The surface that the binder covers is mostly helical, a stretch where aromatic and aliphatic side chains lie among acidic ones. It belongs to a DUF1476 domain-containing protein from Methylobacteriaceae, and the sequence here may be just one domain of it.

Target: MAYIDLNEMTRPEAVLADYDTRHGVTARRNMLVGLWAAECLGLSGVEAEDYAWSVHFADLQHPGVDDVVAKIAADFSTRGVAMKERSIREQLRELERRAELQIAAGLHRF

Starting minibinder, 78 residues: SEAEELEEAVKILIFLMRETVREFGKEKGIEVMEEGIKVIEKNVKNPKLRRALIRYVRRKFARIVLEVEAEEEEEEAQ

Computed backbone of the complex, before any changes:
Amino acid sequence: MAYIDLNEMTRPEAVLADYDTRHGVTARRNMLVGLWAAECLGLSGVEAEDYAWSVHFADLQHPGVDDVVAKIAADFSTRGVAMKERSIREQLRELERRAELQIAAGLHRF
Amino acid sequence: SEAEELEEAVKILIFLMRETVREFGKEKGIEVMEEGIKVIEKNVKNPKLRRALIRYVRRKFARIVLEVEAEEEEEEAQ
Repeated sequence: MAYIDLNEMTRPEAVLADYDTRHGVTARRNMLVGLWAAECLGLSGVEAEDYAWSVHFADLQHPGVDDVVAKIAADFSTRGVAMKERSIREQLRELERRAELQIAAGLHRF
Repeated sequence: SEAEELEEAVKILIFLMRETVREFGKEKGIEVMEEGIKVIEKNVKNPKLRRALIRYVRRKFARIVLEVEAEEEEEEAQ
């Protein structure tokens, strides 16, 4: 029997198919960076999906990306993940570009 | 912080919804969900955050119900 890939069970398509993430670059970026951070934290499946939502909720607190970066950095520190804040910001910028491309190409799923 | 308190409260709500559906069934779970949504509506001032949280809670509840029903069908088949 083939292994069920836990990243496939996270079902990023389900998280990314939500109305806000399908049509909004910022919301989609937040889900993408949240799933990336969840992987770094060793989360998978539903736990990774829930983590990605928590990142999006953090972003909605204030304008700008500082709340997202601060949340991920704090969670990494709590779990002993060695990653500099600058690296988190670089990843956020990369995933924002990816979110832009995905929305422009219509790569959302229903 | 306020963000951390909100995150914890939502986790507690999800836990209560799941345990209530398991122990008392879907209709009692709906009551717990709706009460949690009322608390979100009353206390979350940011309208984008409020809407996102309510949608998240409703989606989690629907998933919980399906998971519990699957668990119960599996147990009955044994």

Every structure and every change in binding described here is predicted, and none is measured. Each step mutates the current lead, meaning the best binder design so far, and is judged against it.

Problem: The starting design has no reliable placement on the target. What does Ala3Leu + Ile12Glu, in helix 1, do?

Solution: The variant is expected to be a much stronger binder. It settles into a defined pose, with Leu3 against the target's Phe57, Ala58 and Gln61, while Glu12 makes no lasting contact. Leucine plausibly covers nonpolar surface that alanine cannot reach, although the two mutations are not tested separately. Both carry forward in the current lead.

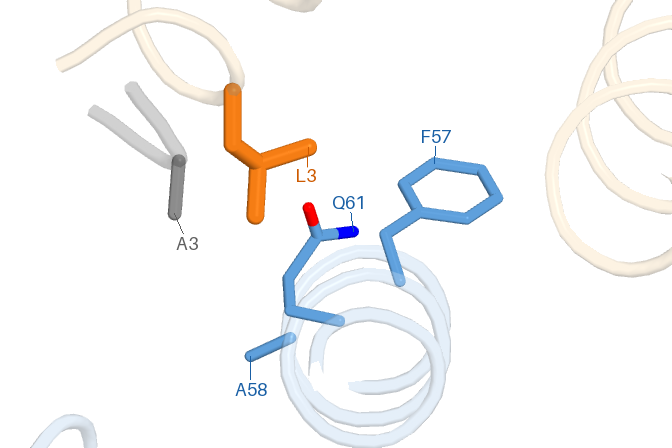
Ala3Leu beside target Phe57, Ala58 and Gln61, with the old side chain gray, the new one orange and target residues blue. Each close-up shows one of several predicted models, with close polar atoms joined by dashes; a bond that most other predictions lack is treated as absent in the text.

Problem: What follows from Arg51Leu + Tyr56Leu, which puts two leucines into helix 3?

Solution: This design is far less likely to bind, by the model. In the current lead, Arg51 forms a salt bridge with target Asp20, and Tyr56 hydrogen-bonds to target Asp50 while lying against Trp53 and Phe57. Leucine offers no charge, hydroxyl or ring, which may be why no dependable pose remains.

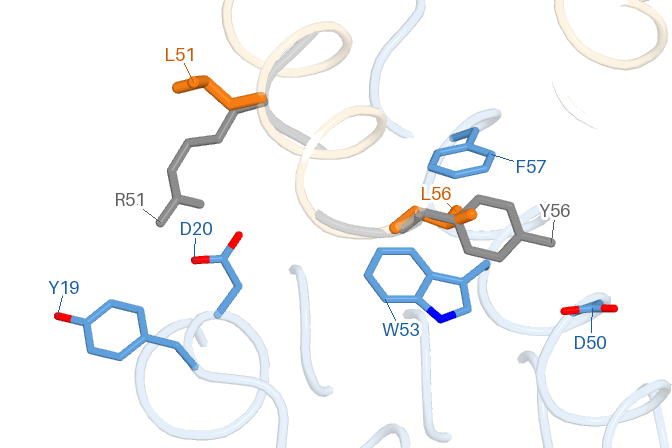
Arg51Leu + Tyr56Leu laid onto the current lead's pose, with target Tyr19, Asp20, Asp50, Trp53 and Phe57.

Problem: How does Leu53Tyr + Lys60His, in the same helix, fare?

Solution: It is a much poorer predicted binder. Tyr53 still meets target Phe57, but the salt bridge from Lys60 to target Asp50 becomes a hydrogen bond from the mostly neutral histidine. The pose moves, and binder Leu3, Glu7 and Arg59 lose their respective contacts with target Ala58, Phe57 and Ala14. Added bulk or lost charge could be responsible.

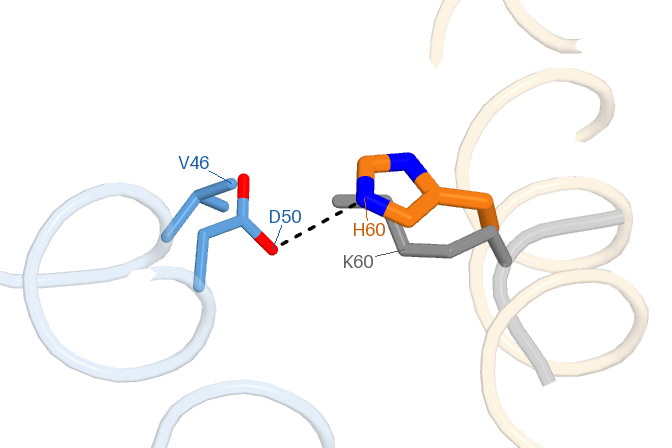
Lys60His with target Val46 and Asp50.

Problem: Farther along helix 3, what is the effect of Leu66Tyr + Glu67His?

Solution: The pair is expected to hurt. Leu66 rests on target Met9, whereas Tyr66 lies against target Leu6, and binder Arg63 now packs against Met9. Position 67 holds no steady contact either way. This exchange of partners does not clearly explain the decline.

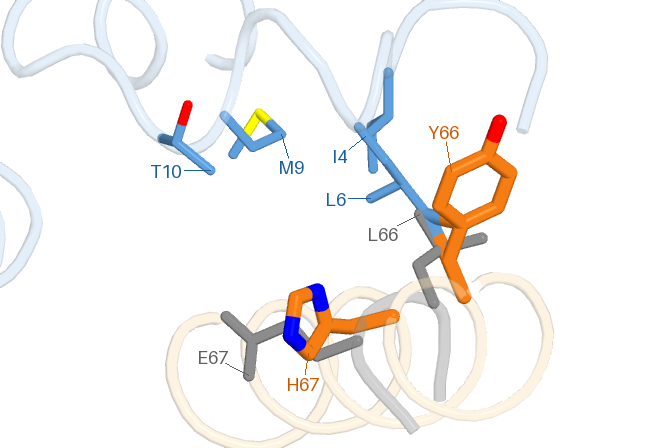
Leu66Tyr + Glu67His with target Ile4, Leu6, Met9 and Thr10.

Problem: Where does Arg58Lys + Glu67Gln, also in helix 3, leave the design?

Solution: Predicted binding is about the same. Neither original side chain steadily engages the target, Lys58 only grazes target Met9, and Gln67 finds no regular partner. Conservative changes outside the main interface appear to be tolerated, and the current lead stays as it is.

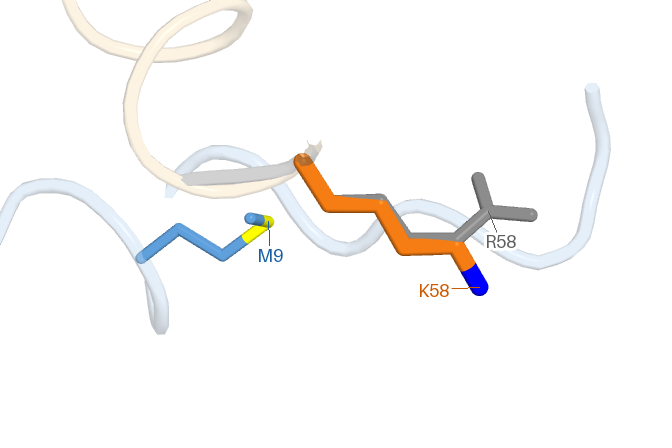
Arg58Lys near target Met9, with the old binder laid onto the new pose.

Problem: Suppose helix 3 takes Leu49Ala + Arg59Asn. What happens?

Solution: A much weaker binder is expected. Leu49 normally covers target Phe57 and Leu60, while Arg59 hydrogen-bonds to the backbone of target Ala14 and leans on Trp53. Both replacements are shorter and probably cannot span those gaps, and the model no longer places the binder with confidence.

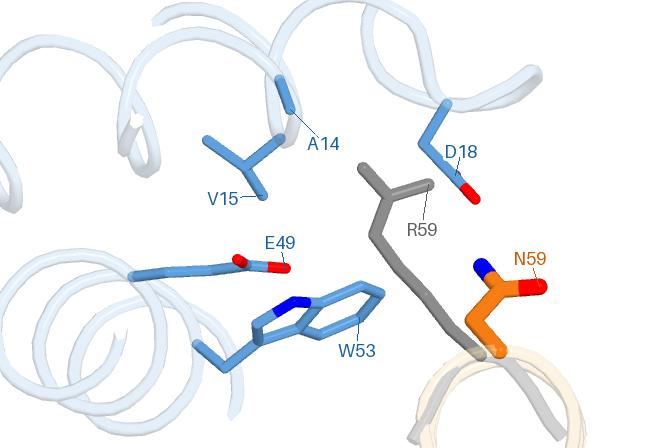
Arg59Asn laid onto the current lead's pose, with target Ala14, Val15, Asp18, Glu49 and Trp53.

Problem: What about Leu3Ile + Ala70Ser, near opposite ends of the chain?

Solution: These mutations are expected to hurt badly. Of leucine's target partners, Phe57, Ala58 and Gln61, isoleucine keeps only Gln61. Ser70 loses alanine's faint touch on target Leu6, and binder Lys48 comes off target Leu60. Isoleucine branches closer to the backbone, so shape may matter at position 3, though the serine could share the blame.

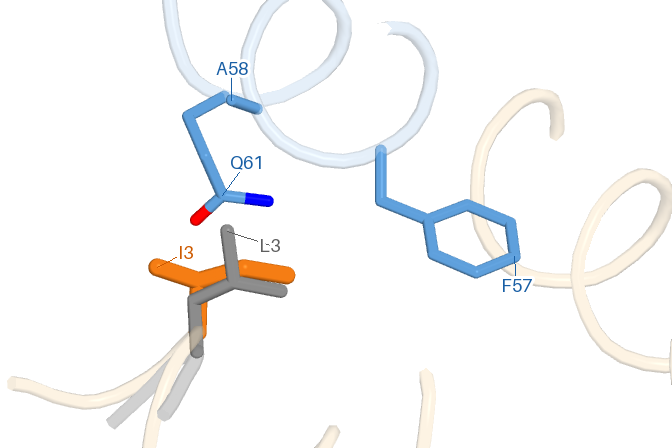
Leu3Ile with target Phe57, Ala58 and Gln61.

Problem: Lys48Phe + Leu66Tyr adds two aromatic rings to helix 3. With what result?

Solution: By the model, binding becomes far less likely. Lys48 lies against target Leu60 and Leu66 against target Met9 in the current lead, but the variant has no trustworthy pose. Rigid rings may fit poorly where flexible chains sit. Tyr66 has now appeared in two poorer designs, though never alone.

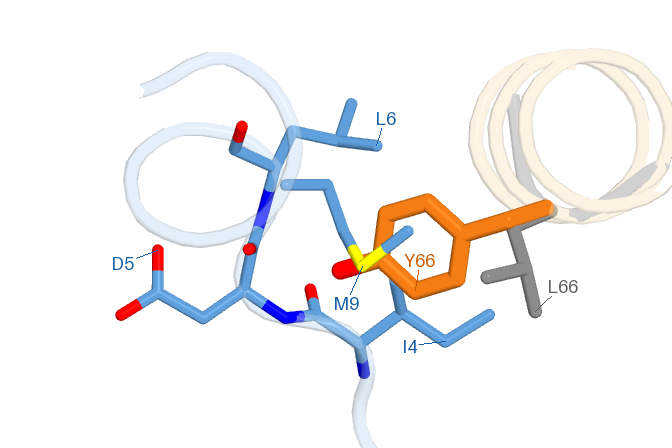
Leu66Tyr laid onto the current lead's pose, with target Ile4, Asp5, Leu6 and Met9.

Problem: How does the design respond to Leu49Tyr + Lys60Glu in helix 3?

Solution: It becomes a far poorer predicted binder, with no settled placement. Glutamate puts a negative charge where Lys60 pairs with target Asp50, probably turning attraction into repulsion. Tyrosine may also crowd the spot where Leu49 meets target Phe57 and Leu60.

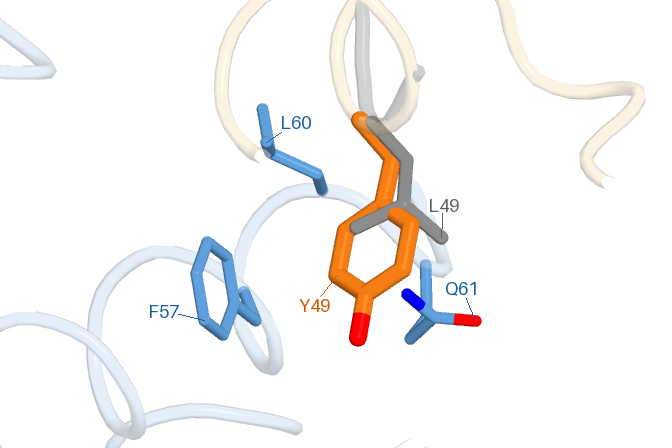
Leu49Tyr laid onto the current lead's pose, with target Phe57, Leu60 and Gln61.

Problem: What comes of Leu3Tyr + Ala52Phe, in helices 1 and 3?

Solution: The variant is expected to be a much weaker binder. Leu3 and Ala52 both touch target Phe57, and with rings in their places no convincing pose emerges. Aromatic side chains can pair well, but the space around this phenylalanine may already be full.

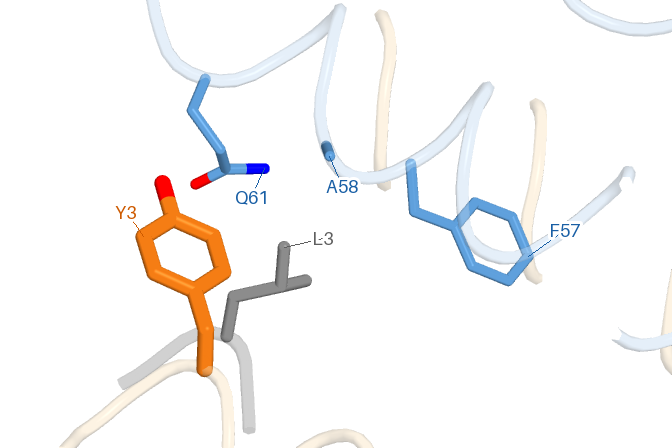
Leu3Tyr laid onto the current lead's pose, with target Phe57, Ala58 and Gln61.

Problem: Tyr56Phe + Ala70Leu makes helix 3 more hydrophobic. How does it compare?

Solution: It is much less likely to bind, by the model, and its placement is uncertain. Phenylalanine retains the ring that Tyr56 sets against target Trp53 and Phe57, but lacks the hydroxyl that bonds to Asp50. Leu70 adds bulk where alanine just brushes target Leu6. The hydroxyl may be important, but this pair cannot establish that.

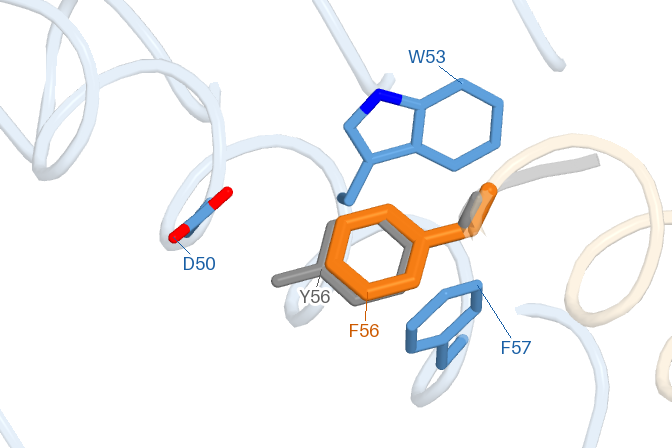
Tyr56Phe with target Asp50, Trp53 and Phe57.

Problem: What happens when Arg59Leu + Arg63Ser replaces two arginines a helical turn apart?

Solution: The change is expected to hurt greatly. Leu59 stays against target Trp53 but cannot make arginine's hydrogen bond to the Ala14 backbone. Ser63 keeps none of Arg63's links to the target: a salt bridge with Glu49, a hydrogen bond to the Met9 backbone and packing against Val46. The binder shifts, and a new contact between its Arg55 and target Tyr19 apparently fails to compensate.

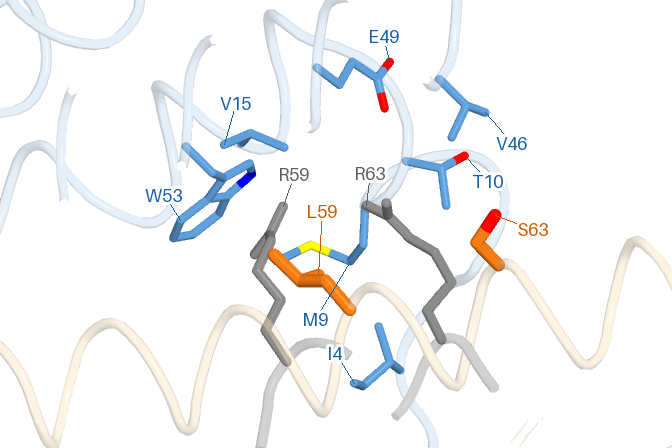
Arg59Leu + Arg63Ser with target residues including Met9, Val46, Glu49 and Trp53.

Problem: And what of Arg59Ala + Arg63Tyr, at the same positions?

Solution: This too is a far poorer predicted binder, and it lacks a reliable pose. Alanine cannot reach target Ala14 or Trp53 as Arg59 does, and tyrosine cannot replace the salt bridge to target Glu49. Both steps suggest that this acidic region suits long, positive hydrogen-bond donors.

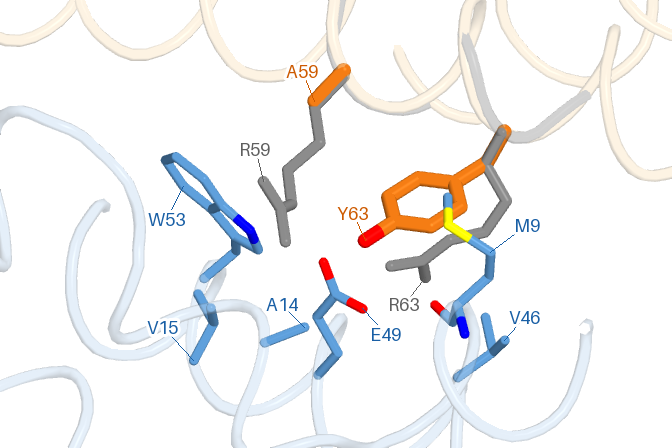
Arg59Ala + Arg63Tyr laid onto the current lead's pose, with target residues including Met9, Ala14, Glu49 and Trp53.

Problem: What does Leu49Asn + Leu66Trp, at well-separated sites on helix 3, bring?

Solution: A far weaker binder is expected, and the model cannot settle on a pose. Asparagine puts a polar amide where Leu49 covers target Phe57 and Leu60, while tryptophan is much larger than the leucine beside target Met9. Either mismatch could account for the result.

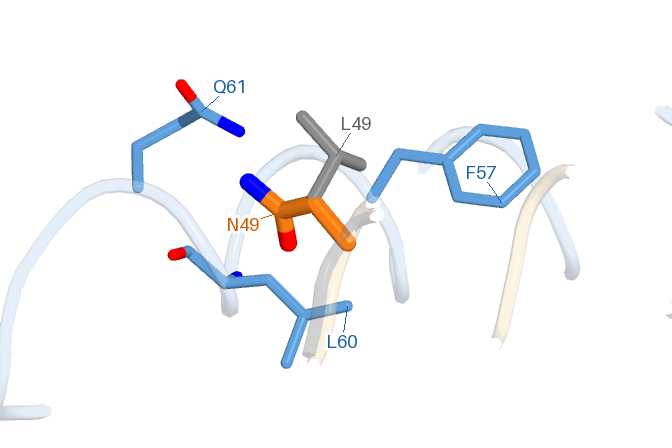
Leu49Asn laid onto the current lead's pose, with target Phe57, Leu60 and Gln61.

Problem: How does Leu53Met + Arg58Lys, in helix 3, turn out?

Solution: It is a better predicted binder and becomes the current lead, with both mutations kept. Met53 lies against target Phe57 as leucine does, and position 58 has no steady contact before or after. Elsewhere, binder Leu66 gains target Thr10 and Leu49 loses target Leu60. Flexible methionine may fit the ring more comfortably, and Arg58Lys has already appeared in a neutral pair, but neither mutation is isolated and the contacts leave the cause open.

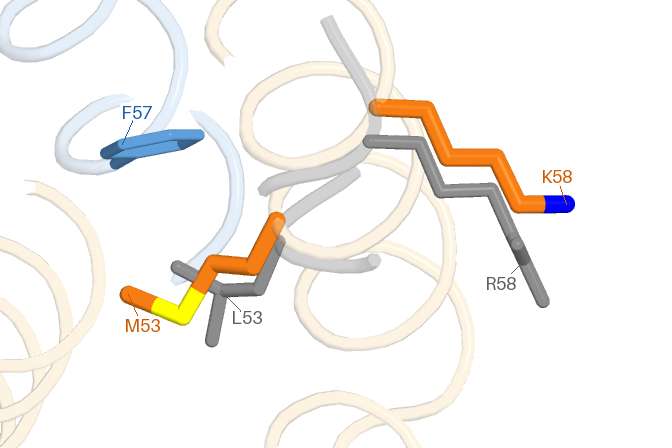
Leu53Met + Arg58Lys with target Phe57.

Problem: What does Tyr56His + Arg59Leu do to helix 3 of this design?

Solution: It is expected to hurt severely. His56 keeps tyrosine's packing against target Trp53 and Phe57, but hydrogen-bonds to Trp53 instead of Asp50. In the current lead, Arg59 bonds to the backbone of target Ala14 and lies against Asp18 in a salt bridge, whereas Leu59 merely rests on Trp53. Packing seems a poor substitute for those polar links.

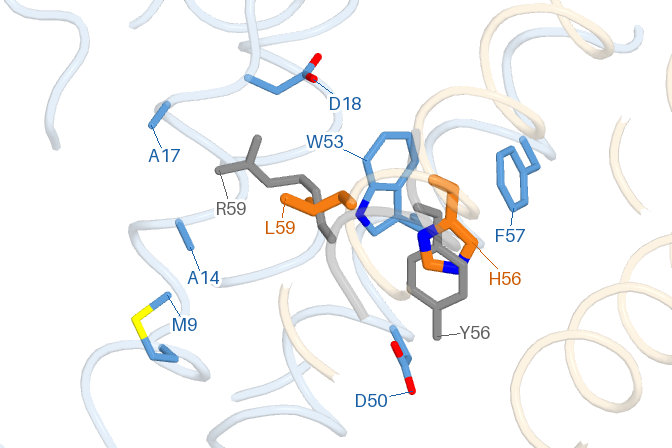
Tyr56His + Arg59Leu with target residues including Ala14, Asp18, Asp50, Trp53 and Phe57.

The best design overall carries Ala3Leu + Ile12Glu + Leu53Met + Arg58Lys. It has a confidently modelled interface and is expected to be a much stronger binder than the starting design.

Final sequence: SELEELEEAVKELIFLMRETVREFGKEKGIEVMEEGIKVIEKNVKNPKLRRAMIRYVKRKFARIVLEVEAEEEEEEAQ

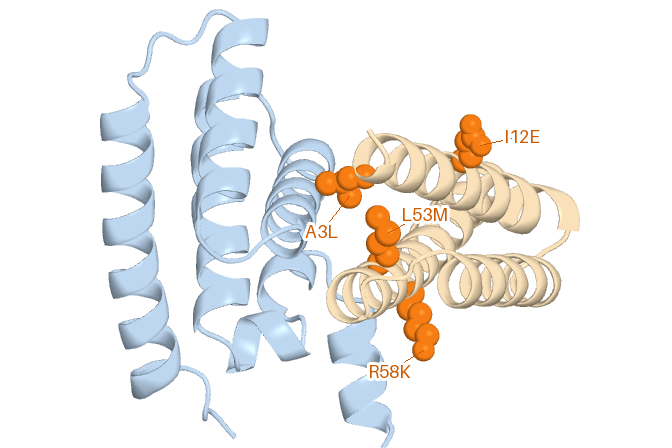
The whole final complex, with the target pale blue, the binder pale orange and side chains that differ from the start as orange spheres.

What, then, does this target want? The predictions favor a close-fitting, largely aliphatic cover for target Phe57, supplied by binder Leu3, Leu49, Ala52 and Met53, with Glu7 alongside. Binder Asn46 and Lys48 hold the nearby target Leu60. Binder Tyr56 joins packing to polar recognition, setting its ring against target Trp53 and Phe57 and hydrogen-bonding to Asp50.

Around that center, the predictions favor long, positive side chains along helix 3: Arg51 for target Asp20, Arg55 and Arg59 for target Asp18, Lys60 for target Asp50, and Arg63 for target Glu49. A leucine at binder position 66 suits the edge near target Met9 and Thr10.

They disfavor new aromatic rings at binder positions 3, 48, 49, 52, 53 and 66, isoleucine at 3, small or polar residues at 49, replacement of Tyr56, and removal or reversal of the positive charges at the interface. Because every mutation comes with a partner, each of these warnings is an inference from pairs.